Student: What are the two sequences?

Tutor: The target is lactoylglutathione lyase from Actinomycetes, possibly a single domain of it: MTSQTAGFGPIVQLAWVTDDLDATEQALGPAFGAVGWARMPGIHFGPDACTLRGEPADFTADISLSYAGDLQLELIRPVAGTSMYSEFLAERGPGLHHVCCEVADLDAALEQAARDGLEVVQAGTMAGGLMRFAYLDTAAAGASYVELAEISADLKAMFADIRSRAGEVQRL

The starting binder is a nanobody, numbered sequentially along its chain: EVQLVESGGGVVQPGGSLRLSCVASRITLSNHWMAWYRQTPGNQRDWLATIIGDDLTHYADSVKGRFTVSRDNAKNTVYLQMNSLRPEDTALYYCRDLDYDYWGQGTLVTVSS

Predicted starting complex, target first:
Amino acid sequence: MTSQTAGFGPIVQLAWVTDDLDATEQALGPAFGAVGWARMPGIHFGPDACTLRGEPADFTADISLSYAGDLQLELIRPVAGTSMYSEFLAERGPGLHHVCCEVADLDAALEQAARDGLEVVQAGTMAGGLMRFAYLDTAAAGASYVELAEISADLKAMFADIRSRAGEVQRL
Amino acid sequence: EVQLVESGGGVVQPGGSLRLSCVASRITLSNHWMAWYRQTPGNQRDWLATIIGDDLTHYADSVKGRFTVSRDNAKNTVYLQMNSLRPEDTALYYCRDLDYDYWGQGTLVTVSS
């Protein structure tokens, strides 16, 4: 189910930061009916493609994806370098980190965020530019971070394949 | 320096097959998002296929059912098996490491009678 908001667009993802992908997958699986987690270890976010608080960033994370219906569940385990994920893990431990809203035009969405007084914490591209993303500084007072993502049609097709394969995984 | 080197291009008749290889040096490709693209003169590079981790693959509609991407981590190599080739498949073919955004230099495939 896609959730509509008055803000940036539909919420398409919930994401956690964790130091133990296996444990978090097992904890979330029964609650969401999430099975067949697709692991993408060692995803690198380099200084030519990513920033943290406006400065070049260079970090690596293991990512695991599954689905609750159409809602993507993302687990992020920081591996190397400094990122908002490694900072979250160090400060707060494992937990729900952000919701992601899909936007058609990230530049326009960021102009609106700036008008609303929302600053960007981390931004960049993933998968060779198939996704552009920016995290808004919204976690004050117990709120989650909000990620805005402009997702290419090619990456959406890959996500749909992951969702379909997760539905076909046999019980282990 | 990290390098991706494509090979296996050549001249083939319509309906024929080729297997392209992409070998990496100074970087280990295991678990990387790897993709194949092609480019004709005067046009942008077109995405063809992606392999994520060991076994997640996805293909552009124009090549689905004819092309297969695979990897051999022991040889640090990604392959593109191209079957049922058509004249419109004539292009310069590139591999790309999407984790680090590296490109190879390309290998030419010509499909003609």
């Amino acid at each position: 189910m896609t959730s509509q908001t008055a803000g940036f667009g539909p919420i398409v993802q919930l994401a956690w930061v964790t130091d133990d992908l296996d444990a978090t997958e097992q904890a979330l699986g029964p609650a969401f009916g999430a099975v067949g987690w697709a692991r993408m270890p060692g995803i690198h976010f380099g200084p030519d493609a990513c920033t943290l608080r406006g400065e070049p960033a260079d970090f690596t994370a293991d990512i695991s994806l599954s689905y609750a219906g159409d809602l993507q569940l993302e687990l992020i385990r920081p591996v190397a370098g400094t990122s908002m994920y490694s900072e979250f893990l160090a400060e707060r431990g494992p937990g729900l980190h952000h919701v992601c809203c899909e936007v058609a035009d990230l530049d326009a969405a960021l102009e609106q965020a700036a008008r609303d007084g929302l600053e960007v914490v981390q931004a960049g591209t993933m998968a060779g530019g198939l996704m552009r993303f920016a995290y808004l500084d919204t976690a004050a007072a117990g709120a989650s971070y909000v990620e805005l993502a402009e997702i290419s049609a090619d990456l959406k097709a890959m996500f749909a394949d992951i969702r379909s394969r997760a539905g076909e995984v046999q019980r282990l | 320096e990290v390098q991706l080197v494509e090979s296996g291009g050549g001249v083939v008749q319509p309906g024929g097959s080729l297997r392209l290889s992409c070998v990496a040096s100074r970087i280990t490709l295991s678990n990387h998002w790897m993709a194949w693209y092609r480019q004709t003169p005067g046009n942008q590079r077109d995405w063809l296929a992606t392999i994520i981790g060991d076994d997640l693959t996805h293909y552009a509609d124009s090549v689905k059912g004819r092309f297969t991407v695979s990897r051999d981590n022991a040889k640090n190599t990604v392959y593109l098996q191209m079957n049922s080739l058509r004249p419109e498949d004539t292009a310069l073919y590139y591999c790309r490491d999407l984790d680090y955004d590296y490109w190879g230099q390309g290998t030419l495939v010509t499909v003609s009678s």

Student: Where does it sit?

Tutor: The site combines a target helix spanning Asp154 to Arg165, strand residues around Met40, and a loop holding Ala127 and Gly128. Binder Trp33 lies against Met126, Ala127, Leu155 and Met158, while the binder's CDR3 meets the loop. All structures and binding outcomes here are computed, not measured. Each variant is compared with the parent, the best design up to that point.

Student: What happens with binder Leu98 to Phe?

Tutor: Leu98, in CDR3, rests against target Ala127 and forms a backbone hydrogen bond with Gly128. With Phe, predicted binding is weaker. The variant has no reliable placement on the target, so contacts cannot tell us why.

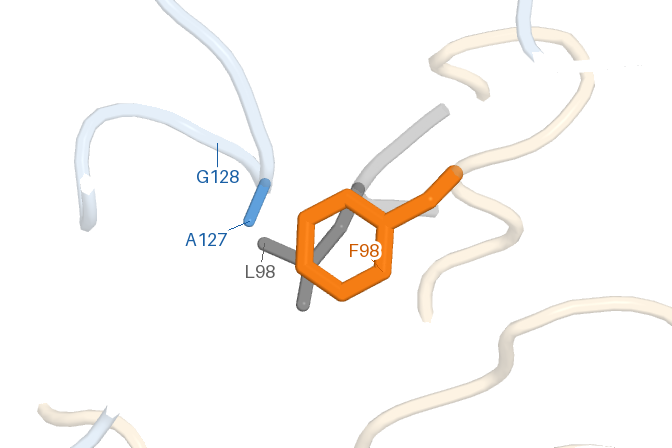
Leu98 to Phe near target Ala127 and Gly128, with the old side chain gray, the new one orange and target residues blue. These views use one predicted model apiece and draw its polar contacts as dashes; the text follows the consensus of the predictions, so the two can differ.

Student: And binder Tyr100 to Ile?

Tutor: This CDR3 tyrosine only grazes target His44. Predicted binding is essentially unchanged, and the parent stays. Ile makes no lasting contact, which suggests the ring contributes little.

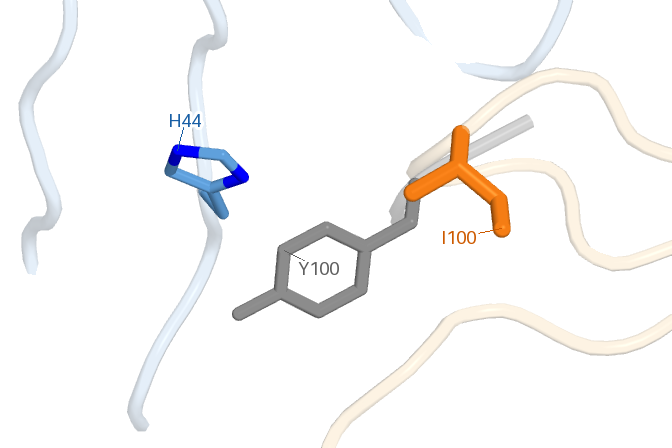
Tyr100 to Ile, with target His44.

Student: What about binder Leu98 to Val?

Tutor: This shortens the side chain beside target Ala127 and Gly128. The variant is inferior by the score. Again no dependable pose emerges, leaving the cause open, but hydrophobicity alone seems insufficient here.

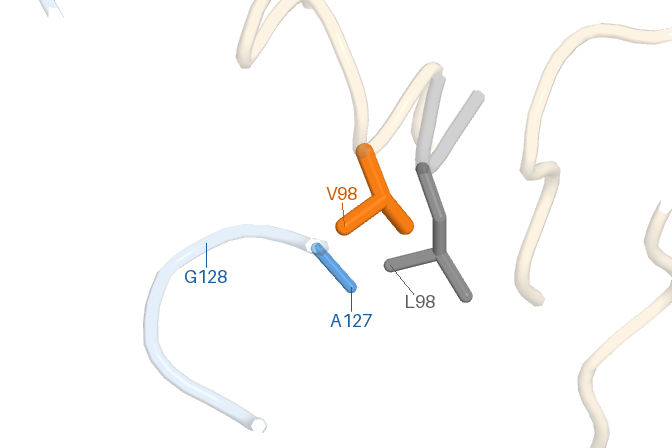
Leu98 to Val, with target Ala127 and Gly128.

Student: How does binder Leu56 to Asn fare?

Tutor: Leu56, in CDR2, just brushes target Ala38 and Arg165. Predicted binding is stronger, and this variant becomes the parent. Asn settles against Ala38 and hydrogen-bonds to the backbone of target Arg39. An exposed strand backbone offers polar partners, which probably suit an amide better than a hydrocarbon.

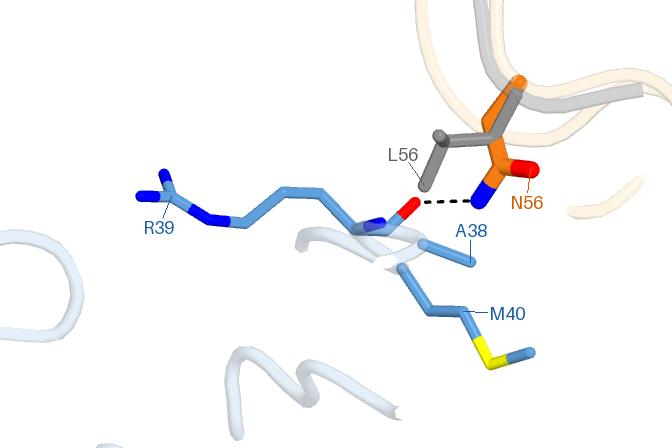
Leu56 to Asn near target Ala38, Arg39 and Met40, with the old binder laid onto the new pose.

Student: What does binder Trp33 to His do?

Tutor: In the parent, this CDR1 tryptophan touches target Met40, Ile43, Met126, Ala127, Leu155 and Met158. The predicted effect is strongly negative. No credible pose remains, perhaps because a smaller, more polar ring cannot cover that broad hydrophobic surface.

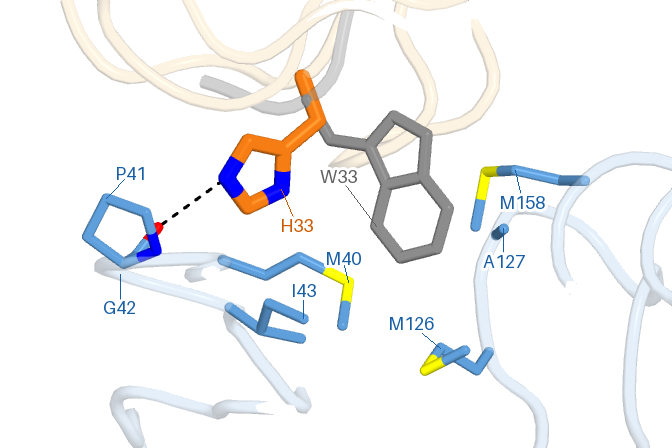
Trp33 to His, with target residues including Met40, Ile43, Met126, Ala127 and Met158.

Student: And binder Asp101 to Gln?

Tutor: Asp101, in CDR3, lies against target Gly128. Predicted binding is weaker with Gln. The Gly128 contact survives, binder Ile52 gains target Met158, and binder Trp33 loses target Leu155. These shifts do not clearly explain the result.

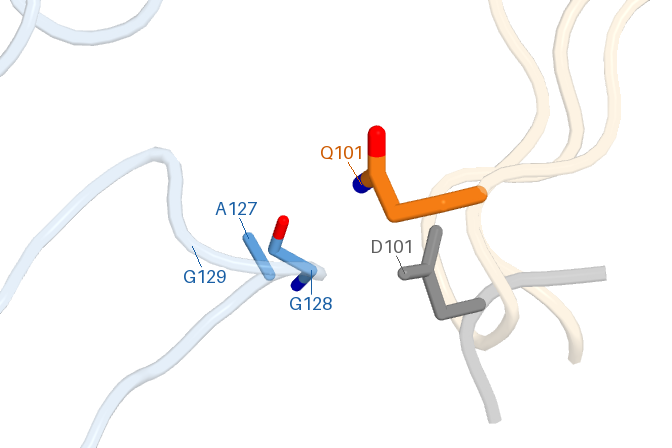
Asp101 to Gln, with target Ala127, Gly128 and Gly129.

Student: What if binder Arg96 to Leu comes with Leu98 to Thr?

Tutor: Arg96, also in CDR3, hydrogen-bonds to the backbone of target Gly128, and Leu98 touches Ala127. Together, their predicted effect is negative. Leu96 cannot make that side-chain bond and hardly reaches Gly128, while Thr98 keeps Ala127. Binder Asp101 also loses Gly128. A looser hold on the loop is plausible, but neither mutation can be singled out.

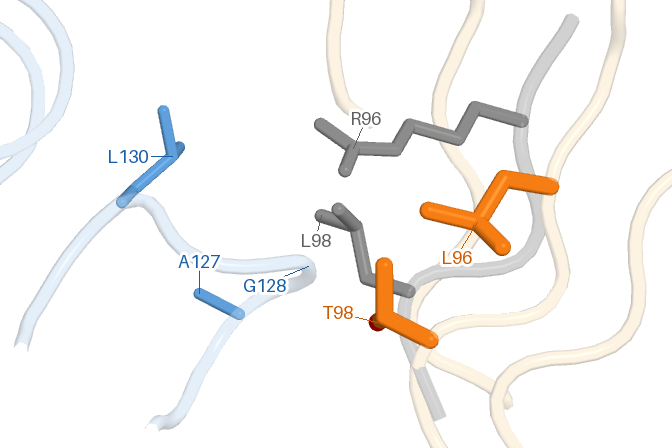
Arg96 to Leu and Leu98 to Thr, with target Ala127, Gly128 and Leu130.

Student: How about binder Tyr100 to Leu?

Tutor: In this parent, Tyr100 rests on target His44. The variant is about level by the score and is not kept. Leu has no stable contact. Binder Tyr37 gains a hydrogen bond to target Asp154, while binder Trp33 loses target Met126 and Leu155, and binder Arg96 loses its Gly128 bond. As with Ile, the His44 contact looks dispensable.

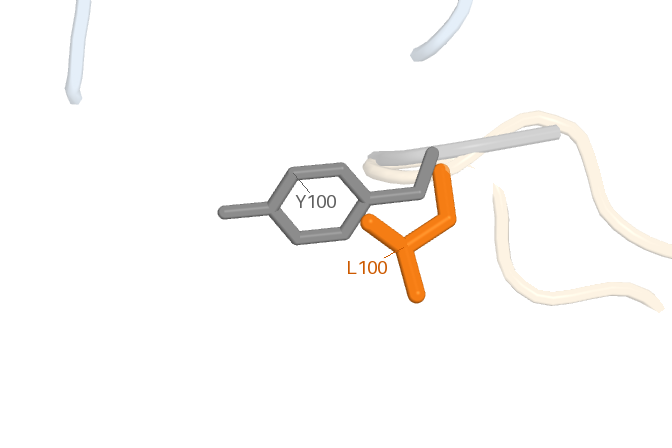
Tyr100 to Leu, with the old binder laid onto the new pose and no target residue close enough to draw.

Student: What comes of binder Ile52 to Thr with Arg96 to Lys?

Tutor: Ile52, in CDR2, contacts target Met40, and Arg96 bonds to the Gly128 backbone. Predicted binding is weaker for the pair. Thr still meets Met40, but Lys only skims Gly128, and binder Trp33 loses target Met126, Ala127 and Leu155. That thinner packing may matter, though either mutation could be responsible.

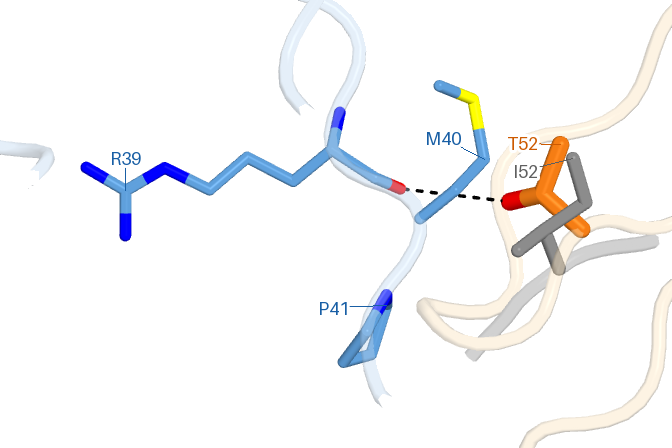
Ile52 to Thr, with target Arg39, Met40 and Pro41.

Student: And binder His58 to Gln with Arg96 to Phe?

Tutor: His58, in CDR2, lies along the target helix at Met158, Asp161 and Ile162, hydrogen-bonding to Asp161. Arg96 has its bond to target Gly128. This variant is far inferior by the score. It has no trustworthy pose, and with both positions altered, the loss cannot be assigned to one.

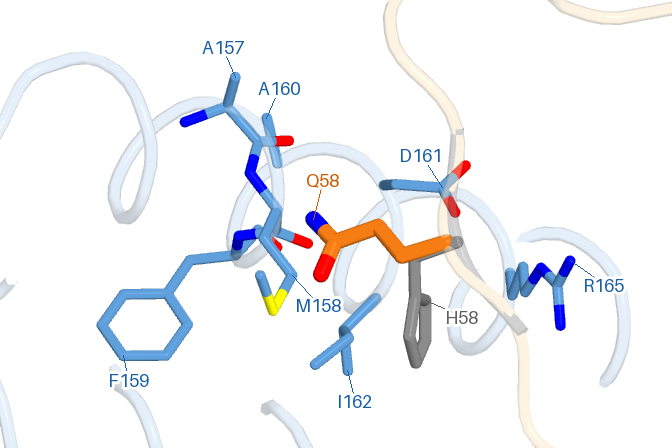
His58 to Gln near target Met158, Asp161 and Ile162, with the variant laid onto the earlier design's pose.

Student: What about binder His58 to Phe?

Tutor: That replaces the same ring, next to target Met158 and Ile162 and bonded to Asp161. The predicted effect is positive, so Phe58 joins Asn56 in the new parent. Phe gives up the hydrogen bond but touches target Met40, Met158 and Ile162, a nonpolar cluster that likely prefers a nonpolar ring. Binder Tyr37 gains a bond to target Asp154, while the binder loses its Trp33 contact with Leu155, Arg96 bond to Gly128 and Tyr100 contact with His44.

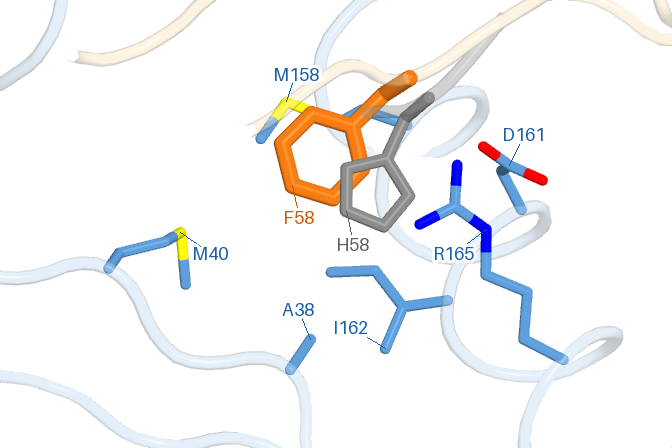
His58 to Phe, with target residues including Met40, Met158, Asp161 and Ile162.

Student: And binder Phe58 to Arg?

Tutor: Phe58 sits among target Met40, Met158 and Ile162. With Arg, predicted binding is much weaker. Arg keeps Ile162 and forms a salt bridge with target Asp161, but leaves both methionines and brings its positive charge near target Arg165. Binder Tyr37 and Tyr59 lose their bonds to the helix, although Trp33 and Arg96 regain their lost contacts. The salt bridge apparently cannot offset the lost packing and the repulsion.

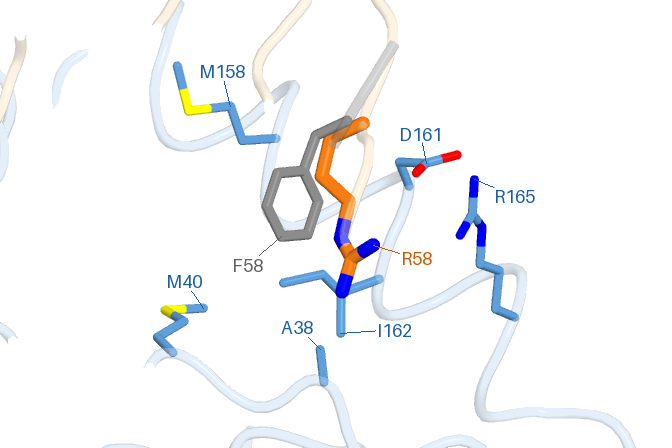
Phe58 to Arg, with target residues including Met40, Met158, Asp161 and Arg165.

Student: What does binder Leu98 to Trp give?

Tutor: Leu98 now touches target Ala127 and Leu130, with its backbone bond to Gly128. The variant is superior by the score and takes over as parent. Trp keeps that bond and reaches from Leu130 to target Met158. Binder Trp33 loses Met158, Ile52 gains it, and Phe58 picks up target Ala38. The indole may help by spanning from the loop region to the helix. Since Phe fared poorly in an earlier parent, not just any aromatic ring seems to serve.

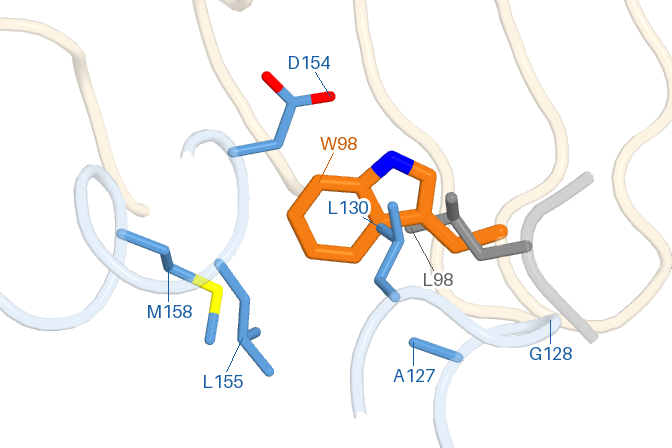
Leu98 to Trp, with target residues including Gly128, Leu130 and Met158.

Student: How do binder Asn31 to Ser and Ile52 to Phe fare together?

Tutor: Asn31, in CDR1, has no persistent target contact, while Ile52 touches target Met40 and Met158. Predicted binding is stronger, and both mutations pass into the parent. Ser31 also stays clear of the target, and Phe52 lies against Met40 and Ile43. Binder Trp33 recovers Met158, and Phe58 trades Ala38 for Met40. Rearranged hydrophobic packing may help, but the pair does not reveal which mutation matters.

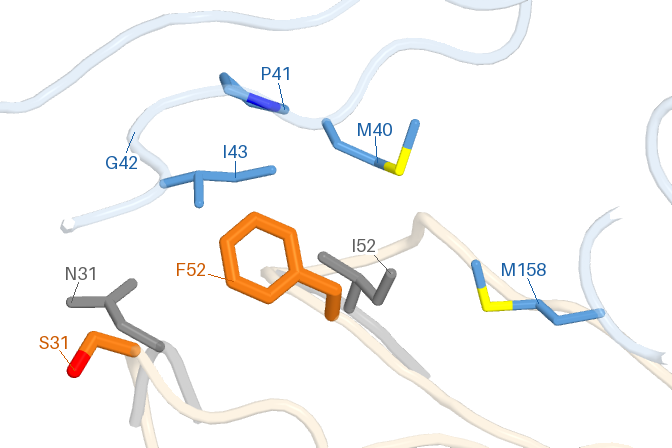
Asn31 to Ser and Ile52 to Phe, with target residues including Met40, Ile43 and Met158.

Student: What about binder Phe52 to Gly?

Tutor: This removes the ring touching target Met40 and Ile43. The predicted effect is neutral, so the parent keeps Phe52. Gly makes no regular contact. Binder Asp54 gains target Pro41, and binder Arg96 and Asp101 regain Gly128, while binder Trp33 and Trp98 lose Ala127 and Thr50 loses Met158. The interface may compensate, which cautions against crediting the previous gain to the Phe52 ring.

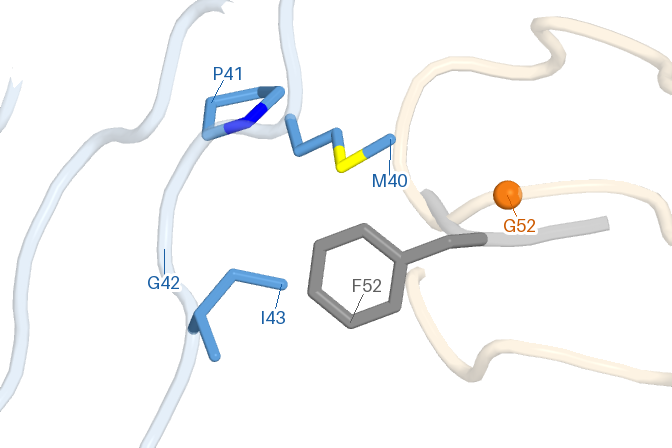
Phe52 to Gly, with target Met40, Pro41, Gly42 and Ile43.

Student: And binder Trp98 to Leu?

Tutor: In this parent, Trp98 touches target Ala127, Leu130, Leu155 and Met158, with the backbone bond to Gly128. Predicted binding is far weaker. Leu retains Ala127, Leu130 and the bond but misses both helix residues, supporting the idea that reaching the helix is what Trp adds.

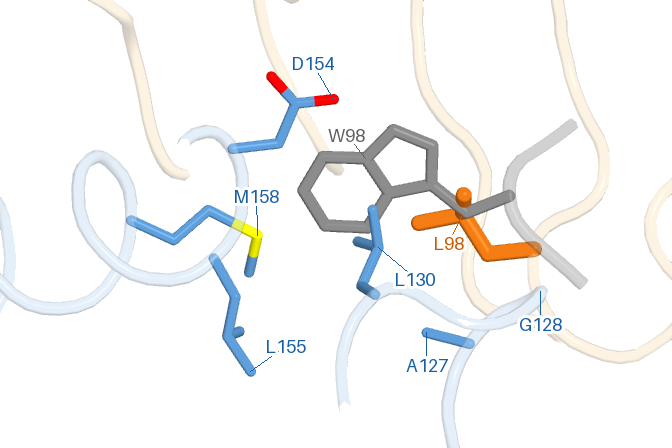
Trp98 to Leu, with target residues including Ala127, Leu130, Leu155 and Met158.

Student: Which design is best overall?

Tutor: The one with Asn31 to Ser, Ile52 to Phe, Leu56 to Asn, His58 to Phe and Leu98 to Trp. It is far superior to the start by the score, and its interface is confidently predicted: EVQLVESGGGVVQPGGSLRLSCVASRITLSSHWMAWYRQTPGNQRDWLATIFGDDNTFYADSVKGRFTVSRDNAKNTVYLQMNSLRPEDTALYYCRDWDYDYWGQGTLVTVSS

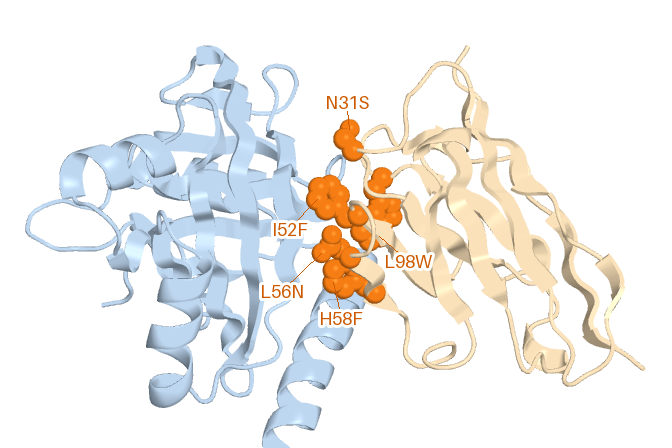
The whole final complex, with the target pale blue, the binder pale orange and side chains that differ from the start as orange spheres.

Student: So what does this target want from a binder?

Tutor: The predictions favor large aromatic side chains around target Met158. Binder Trp33 covers Met40, Ile43, Ala127 and Met158, Phe58 meets both methionines and Ile162, and Trp98 spans from the loop to the helix while bonding to Gly128 through its backbone. Binder Trp47 and Thr50 add to that packing.

Polar groups suit the edges. Asn is favored over Leu at binder position 56, by the target strand. In the final model, binder Tyr37 and Arg96 engage target Asp154, binder Lys64 pairs with Asp161, and the backbones of binder Thr57 and Tyr59 bond to target Arg165 and Asp161. Binder Arg96 is safest retained, though it is never mutated alone, while positions 52 and 100 appear tolerant.

The predictions argue against shrinking binder Trp33 or Trp98, replacing binder Asp101 with Gln, or putting a positive charge at binder position 58, where a nonpolar ring is favored even over a salt bridge.